# Side-chain swaps in a minibinder against MsrB

## The starting design and its footprint

The starting design is a 64-residue minibinder that lays two helices against a loop-rich surface of bacterial peptide methionine sulfoxide reductase MsrB. All structures here are models, and the binding outcomes are predicted from them rather than measured.

Target sequence: MIGEDASTAQQSDSLVQSINQRFLKKDSESLKQALTPLQYEVTQHAGTEPPFRNEYWDHHAEGIYVDIVSGEPLFASVHKFNSGTGWPSFYRPISEQYMQFKTDYELWMPRTEVRSRYADSHLGHVFNDGPAPTGLRYCINSASLKFIAKQDMQAAGYGEWLALFESDAQS

Starting binder sequence: NEEDEKKVEKYEIDLYMLAILFGNLQEKKDKGEITEEKDKMREYALKNFFLLFKKFIKFLKTLP

The predicted pose of the binder on its target:
């Protein structure tokens, strides 16, 4: 009986390790080769891309936005709104389990930086001027994101998040 | 040079973000939908904007 319990515990540990390996961050040299200079600057050095000159500020297709570095799921189209700011804006993330929040004291008034949990990518900032239901505006750099269209989500391994698009799901 | 151009861009982006934050909170204030906490944030955004703008102007005067 002890062997069965140990075997079950070993299988669970292997499964967790396999899931964590899916979102492993590559080393800096690999990232420089895989990312554009802007993507590298934004994700690795907390740069900010120009407003209105980025891939997703006016993007409206159904799907999710994953971390360009790790592929971890970050935001969904159902939470995206037109903020008029020139950056893609979301009133919440897919799940807070993929989020890190840091207080940014670079200005006299503190800002809340948002980073991905596993890749530790700079994503942008969250503000208290957003719409219902959360009152929050996640102001995110497109350079940190890769879009996965709804129809491609299952094949890409994001099937568990398709529930976000069901008719009874809340926006 | 490239470093100076990046610093100019960062000043411009930060000023723009502060202006947006102020404008959105001002709209809520005009609609009577603002809390005391968010009203303080609105005032701080405006103050930070002017402080950063002064720093930006000083930085621009140092460029060739």
């Amino acid at each position: 009986m002890i062997g069965e319990d140990a075997s079950t515990a070993q299988q669970s540990d292997s499964l967790v390790q396999s899931i964590n390996q899916r979102f492993l961050k590559k080393d800096s040299e690999s990232l420089k080769q895989a990312l554009t200079p802007l993507q590298y600057e934004v994700t690795q050095h907390a740069g900010t891309e120009p407003p209105f000159r980025n891939e997703y500020w006016d993007h409206h297709a159904e799907g999710i936005y994953v971390d360009i570095v790790s592929g971890e799921p970050l935001f969904a189209s159902v939470h995206k709104f037109n903020s008029g700011t020139g950056w893609p804006s979301f009133y919440r993330p897919i799940s807070e389990q993929y989020m890190q929040f840091k207080t940014d004291y670079e200005l006299w008034m503190p800002r809340t930086e948002v980073r991905s949990r596993y890749a530790d990518s700079h994503l942008g900032h969250v503000f208290n001027d957003g719409p219902a239901p959360t009152g929050l505006r996640y102001c995110i750099n497109s350079a940190s994101l890769k879009f996965i269209a709804k129809q491609d989500m299952q094949a890409a391994g994001y099937g568990e998040w398709l529930a976000l698009f069901e008719s009874d799901a809340q926006s | 040079n490239e470093e100076d151009e990046k610093k100019v861009e960062k000043y411009e982006i930060d000023l723009y973000m502060l202006a947006i934050l102020f404008g959105n909170l001002q709209e809520k204030k005009d609609k009577g939908e603002i809390t005391e906490e968010k009203d303080k944030m609105r005032e701080y955004a405006l103050k930070n904007f002017f402080l950063l703008f002064k720093k930006f102007i000083k930085f621009l005067k140092t460029l060739p």

On binder helix 1, Ile13, Tyr16, Met17 and Ile20 cover a patch formed by target Thr48, Pro51, Thr85 and Trp87. Further along, Leu21, Asn24, Leu25 and Lys28 gather around target Asp129. Helix 2 meets target Asn128 through Lys38 and Met41, then runs beside the target's Leu107–Met109 loop. Each step is compared with the current lead, initially this design.

## Helix 1 near target Arg111 and Asp129

In step 1, the Met17→Glu variant, predicted affinity rises sharply relative to the starting design. Both side chains rest on target Trp87, but glutamate also forms a salt bridge with target Arg111. This charge pairing plausibly helps in the starting background, though it need not matter equally in others. The gain comes even as binder Leu21 leaves target Met109 and binder Lys38 and Asn48 give up hydrogen bonds to the target backbone. The variant becomes the current lead.

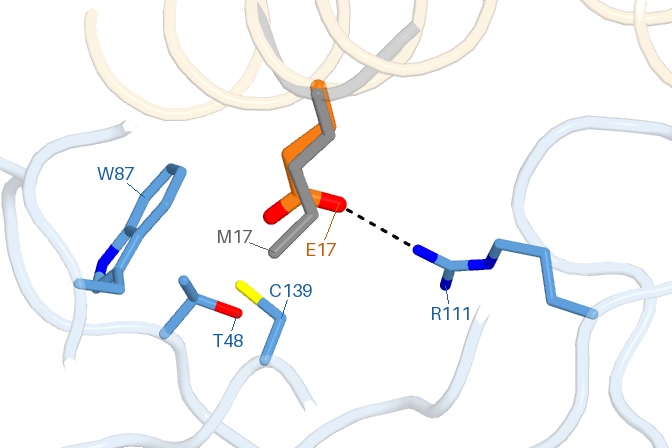
Met17→Glu, with the old side chain in gray, the new one in orange, and target Thr48, Trp87, Arg111 and Cys139 in blue. Only one of the repeated predictions is pictured each time, with dashes for its possible hydrogen bonds; the text goes by what most predictions agree on, which may be fewer bonds.

Assuming the binder acquires Glu9→Thr and Asn24→Asp in step 2, the complex is predicted to be far less stable. In the lead, Glu9 only grazes target Pro50, while Asn24 hydrogen-bonds to target Asp129. The variant cannot be placed reliably on the target. Repulsion between the new aspartate and Asp129 is a reasonable suspect, but this step does not separate the swaps, and neither is kept.

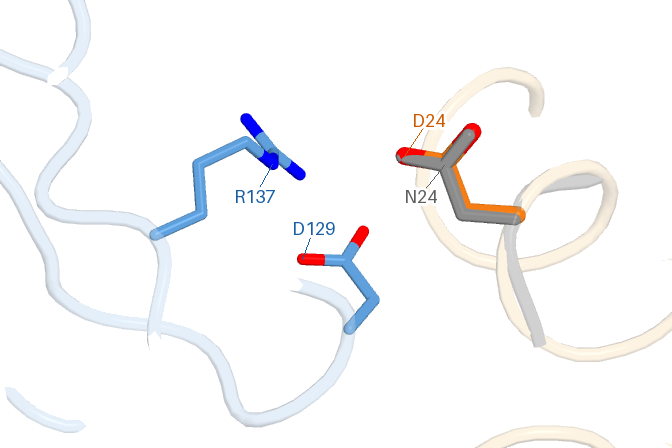
Asn24→Asp, overlaid on the earlier design's pose, beside target Asp129 and Arg137.

## The target loops bearing Trp108, Thr85 and Asn128

The predicted outcome for Lys55→Ile in step 3, compared with the current lead, is a large loss. Lys55, on helix 2, lies against target Trp108, and the isoleucine variant has no dependable binding arrangement. A long, flexible chain ending in a positive charge may suit the indole ring better than a shorter, branched hydrocarbon. Lysine stays.

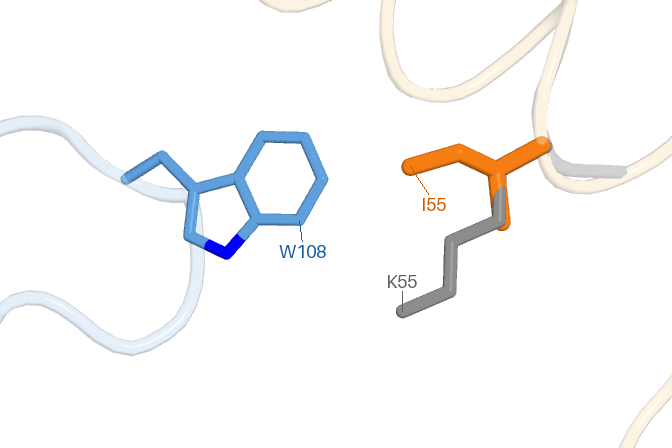
Lys55→Ile, overlaid on the earlier design's pose, next to target Trp108.

Step 4 combines Ile20→Ser and Met41→Ser, a change modelled as strongly affinity-reducing. In the lead, Ile20 sits against target Thr85, and Met41 now rests on target Met109. The variant's position on the target is uncertain. Serine removes nonpolar bulk at both sites, so either swap or both could be responsible on this evidence. The lead is unchanged.

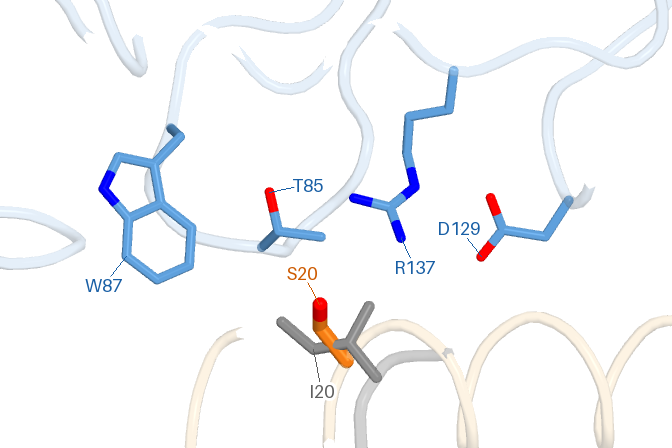
Ile20→Ser with target Thr85, Trp87, Asp129 and Arg137.

If Glu37→Gln is made, as in step 5, binding is predicted to be compromised. This helix 2 position makes only glancing contact with target Asn128, whether it holds the acid or the amide. The swap removes a negative charge with little change in shape, but the contacts do not explain the loss. Glu37 is retained.

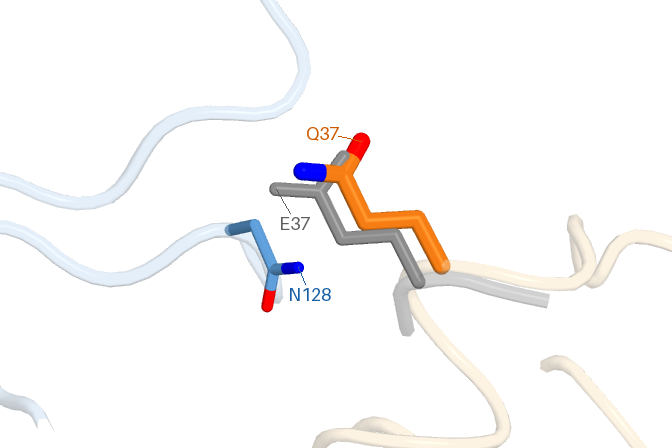
Glu37→Gln near target Asn128.

With Leu18→Phe in step 6, the binder is expected to bind much less tightly. Leu18, on helix 1, contacts target Leu107, and phenylalanine reaches target Arg111 as well. Binder Asp14 trades its Leu107 contact for a salt bridge with Arg111, binder Lys10 brings a like charge near that arginine, and binder Lys38 regains its hydrogen bond to the backbone of target Asn128. The larger ring may disturb the local fit more than the added contacts repay. The swap is dropped.

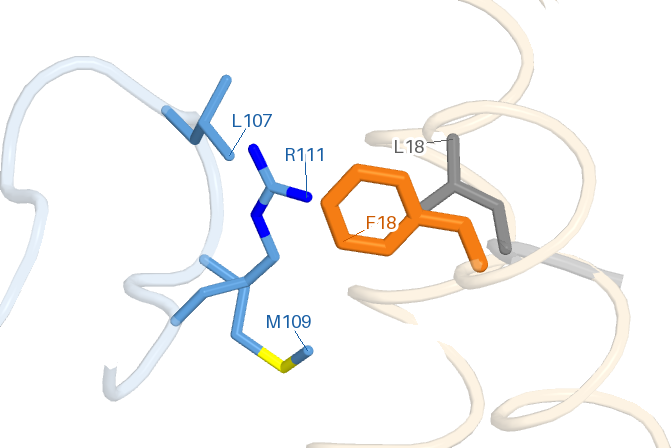
Leu18→Phe among target Leu107, Met109 and Arg111.

For step 7, which pairs Tyr16→His with Lys38→Gln, computed affinity rises over the current lead. Histidine keeps tyrosine's contacts with target Pro51 and Trp87 and its hydrogen bond to the backbone of target Thr85, though it no longer packs against that threonine. Where Lys38 simply touches target Asn128, glutamine adds a hydrogen bond to its backbone. Either the compact ring or the neutral amide could account for the gain. Both swaps are carried forward.

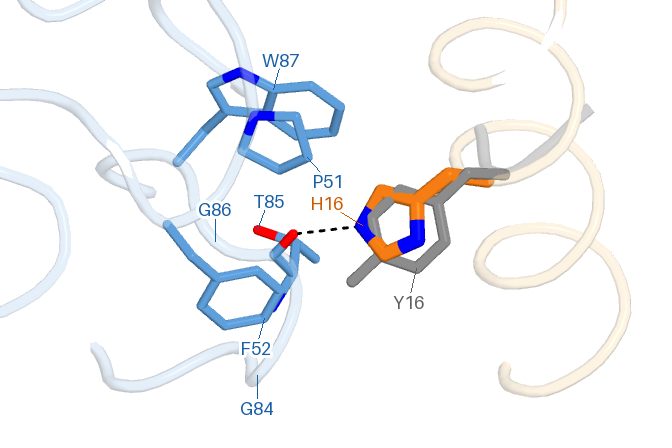
Tyr16→His with target Pro51, Phe52, Thr85 and Trp87.

Once the binder takes on Ile13→His and Asp14→Glu in step 8, the modelled complex is far less stable. In the lead, these helix 1 neighbours touch different loops: Ile13 meets target Thr48 and Trp87, and Asp14 meets target Leu107. No trustworthy pose emerges for the variant. A polar ring may fit poorly in isoleucine's place, or the longer acid may crowd Leu107. Both swaps are set aside.

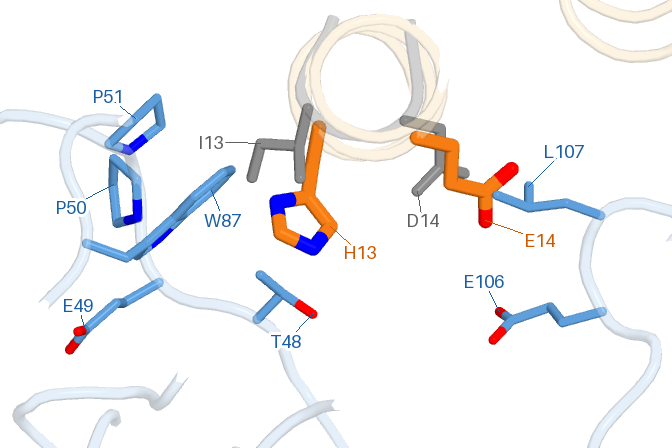
Ile13→His and Asp14→Glu, overlaid on the earlier design's pose, with target Thr48, Pro50, Pro51, Trp87, Glu106 and Leu107.

The predicted outcome for Leu52→Phe in step 9, set against the current lead, is a wash. Leu52, on helix 2, touches target Trp108, while phenylalanine also reaches target Leu107. Binder Asn48 gains hydrogen bonds to the backbone of both residues, and binder Glu9 loses a salt bridge with target Arg53. The site appears to have room for a ring without rewarding it, so leucine remains.

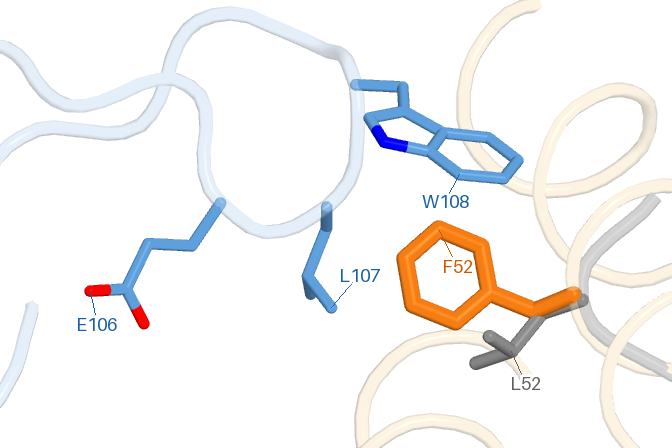
Leu52→Phe beside target Glu106, Leu107 and Trp108.

Step 10 joins Asn24→Gln with Gln38→Arg, a change computed to reduce affinity severely. The lead's amides hydrogen-bond to the same target loop, Asn24 to Asp129 and Gln38 to the backbone of Asn128. The variant finds no well-defined seat. Both replacements are longer and may overshoot these partners, since hydrogen bonds depend closely on distance and angle. Their separate effects are unknown, and neither is adopted.

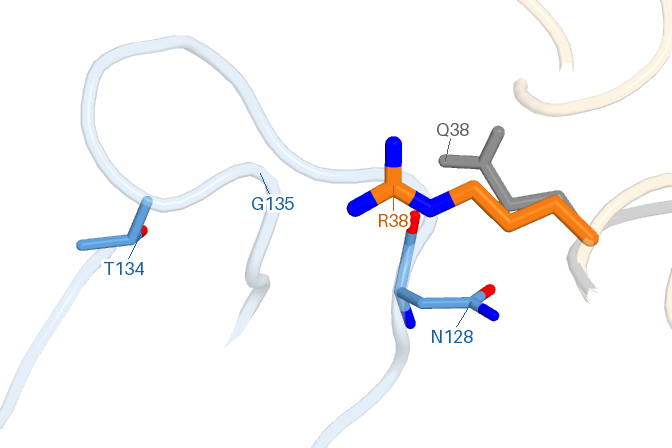
Gln38→Arg with target Asn128, Thr134 and Gly135.

If Leu51→Arg is made, as in step 11, binding is predicted to improve. Leu51, on helix 2, has no consistent target partner, whereas arginine reaches target Trp108. Its length and flat, positively charged end probably suit the aromatic ring. On helix 1, Glu17 shifts from target Trp87 to Phe127, and Leu18 picks up target Met109, so some benefit may be indirect. This variant becomes the current lead.

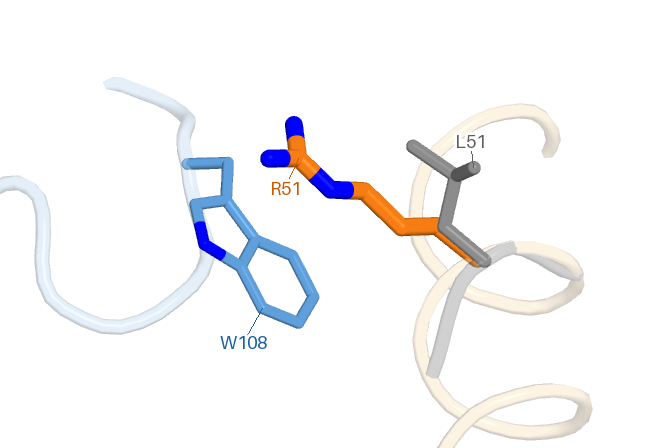
Leu51→Arg next to target Trp108.

## The target strands bearing Arg111 and Phe127

With Glu17→Val in step 12, the binder is expected to bind far less tightly. Glu17 pairs with target Arg111 and lies against target Phe127, while the valine variant cannot be positioned with confidence. Valine is probably too short to reach these residues, and its branching near the backbone is also unfavorable in a helix. The lead keeps glutamate.

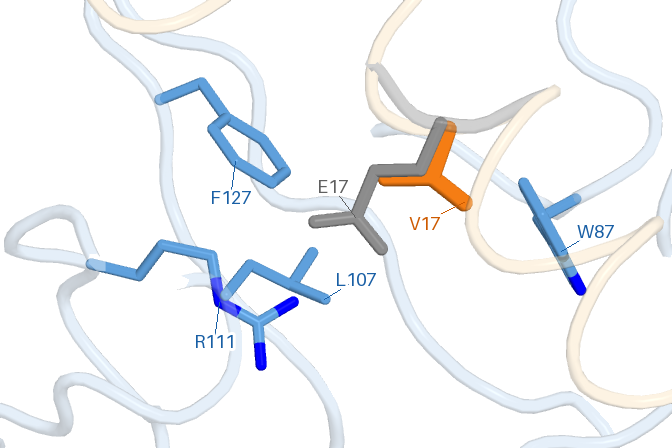
Glu17→Val, overlaid on the earlier design's pose, with target Trp87, Leu107, Arg111 and Phe127.

For Glu17→Met in step 13, predicted affinity stays about level with the current lead. Methionine cannot form the salt bridge, but it rests against both target Arg111 and Phe127. Glutamate's large advantage in step 1 therefore seems to depend on the rest of the binder, which has since changed at positions 16, 38 and 51. In this background, a long, unbranched side chain appears to matter more than charge. Glu17 stays in place.

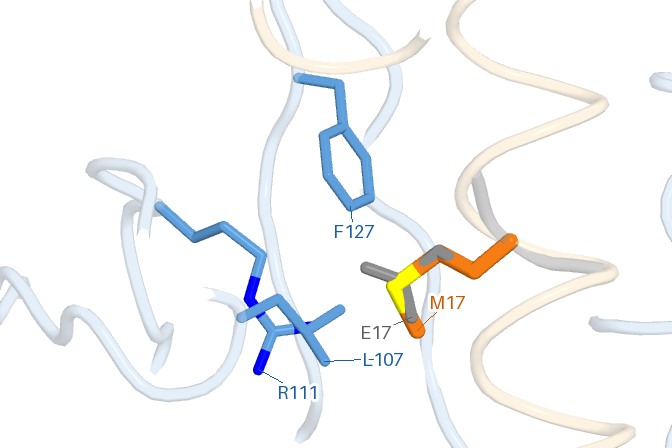
Glu17→Met among target Leu107, Arg111 and Phe127.

## Contacts with target Arg53, Met109 and Thr85

Assuming the binder acquires Glu9→Val in step 14, the complex is predicted to be about as stable as before. Glu9, early in helix 1, forms a salt bridge with target Arg53, and valine makes no lasting contact in its place. The bridge seems to contribute little, as is common for charge pairs at the edge of an interface. The swap is not carried forward.

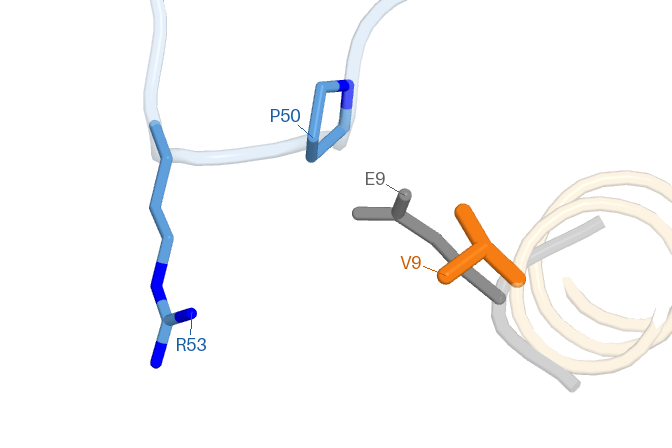
Glu9→Val near target Pro50 and Arg53.

The computed outcome for Met41→Leu in step 15, relative to the current lead, is a heavy loss. Met41 lies against target Met109, and the leucine variant has no reliable placement. Leucine is similarly sized and also hydrophobic, so nonpolar character alone appears insufficient. The site probably depends on methionine's reach and flexibility, and Met41 is retained.

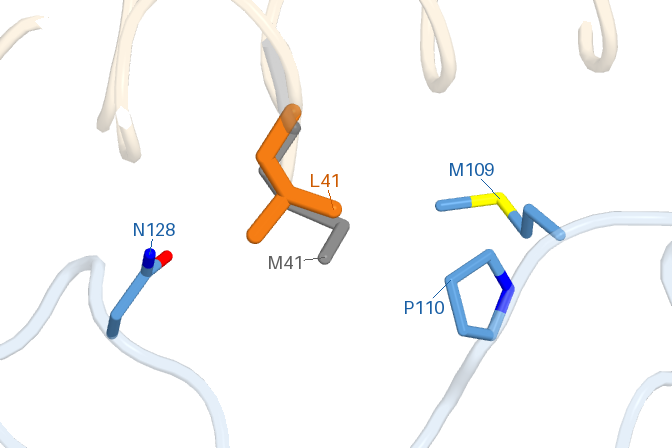
Met41→Leu, overlaid on the earlier design's pose, with target Met109, Pro110 and Asn128.

In step 16, Ile20→Ser alone is modelled as a roughly affinity-neutral change. Serine touches target Thr85 as isoleucine does, suggesting that this contact needs little bulk. The result points to Met41→Ser as the likelier cause of the loss in step 4, consistent with step 15, although the background has since changed. The lead keeps Ile20.

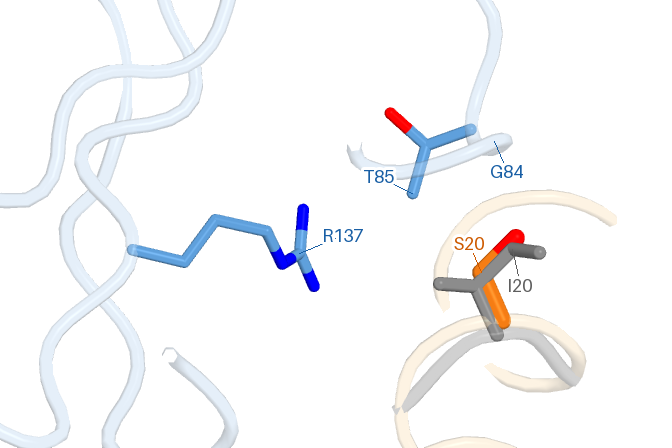
Ile20→Ser beside target Gly84, Thr85 and Arg137.

## The interface as a whole

The best design overall is the lead from step 11, which carries Tyr16→His, Met17→Glu, Lys38→Gln and Leu51→Arg. Its predicted binding is far better than that of the starting design, and its interface is modelled with confidence.

Final binder sequence: NEEDEKKVEKYEIDLHELAILFGNLQEKKDKGEITEEQDKMREYALKNFFRLFKKFIKFLKTLP

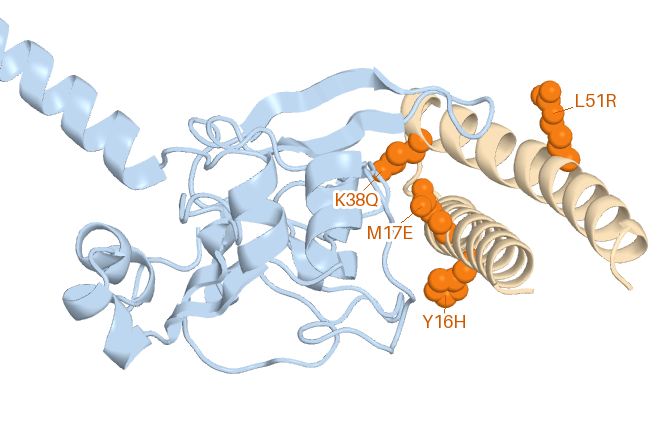
The final complex, with the target in pale blue, the binder in pale orange, and side chains that differ from the start as orange spheres.

On helix 1, the predictions favor nonpolar Ile13 and a hydrogen-bonding ring at position 16 over target Pro51 and Trp87. They favor leucine at position 18 against target Leu107 and Met109, and a long side chain at position 17 reaching target Arg111 and Phe127. Glutamate is the safer choice there, though methionine matches it in the final background. At target Asp129 and Asn128, the preferred partners are the neutral amides Asn24 and, from helix 2, Gln38. The evidence for positions 13, 16, 24 and 38 comes only from paired swaps.

Further along helix 2, the predictions favor methionine at position 41 against target Met109, and long, positively charged side chains at positions 51 and 55 around target Trp108. Binder positions 9, 20 and 52 tolerate the single swaps tried. The changes to avoid are branched replacements at positions 17, 41 and 55, phenylalanine at 18, and glutamine in place of Glu37. Across this surface, the predictions favor suitable reach and shape over added bulk or hydrophobicity.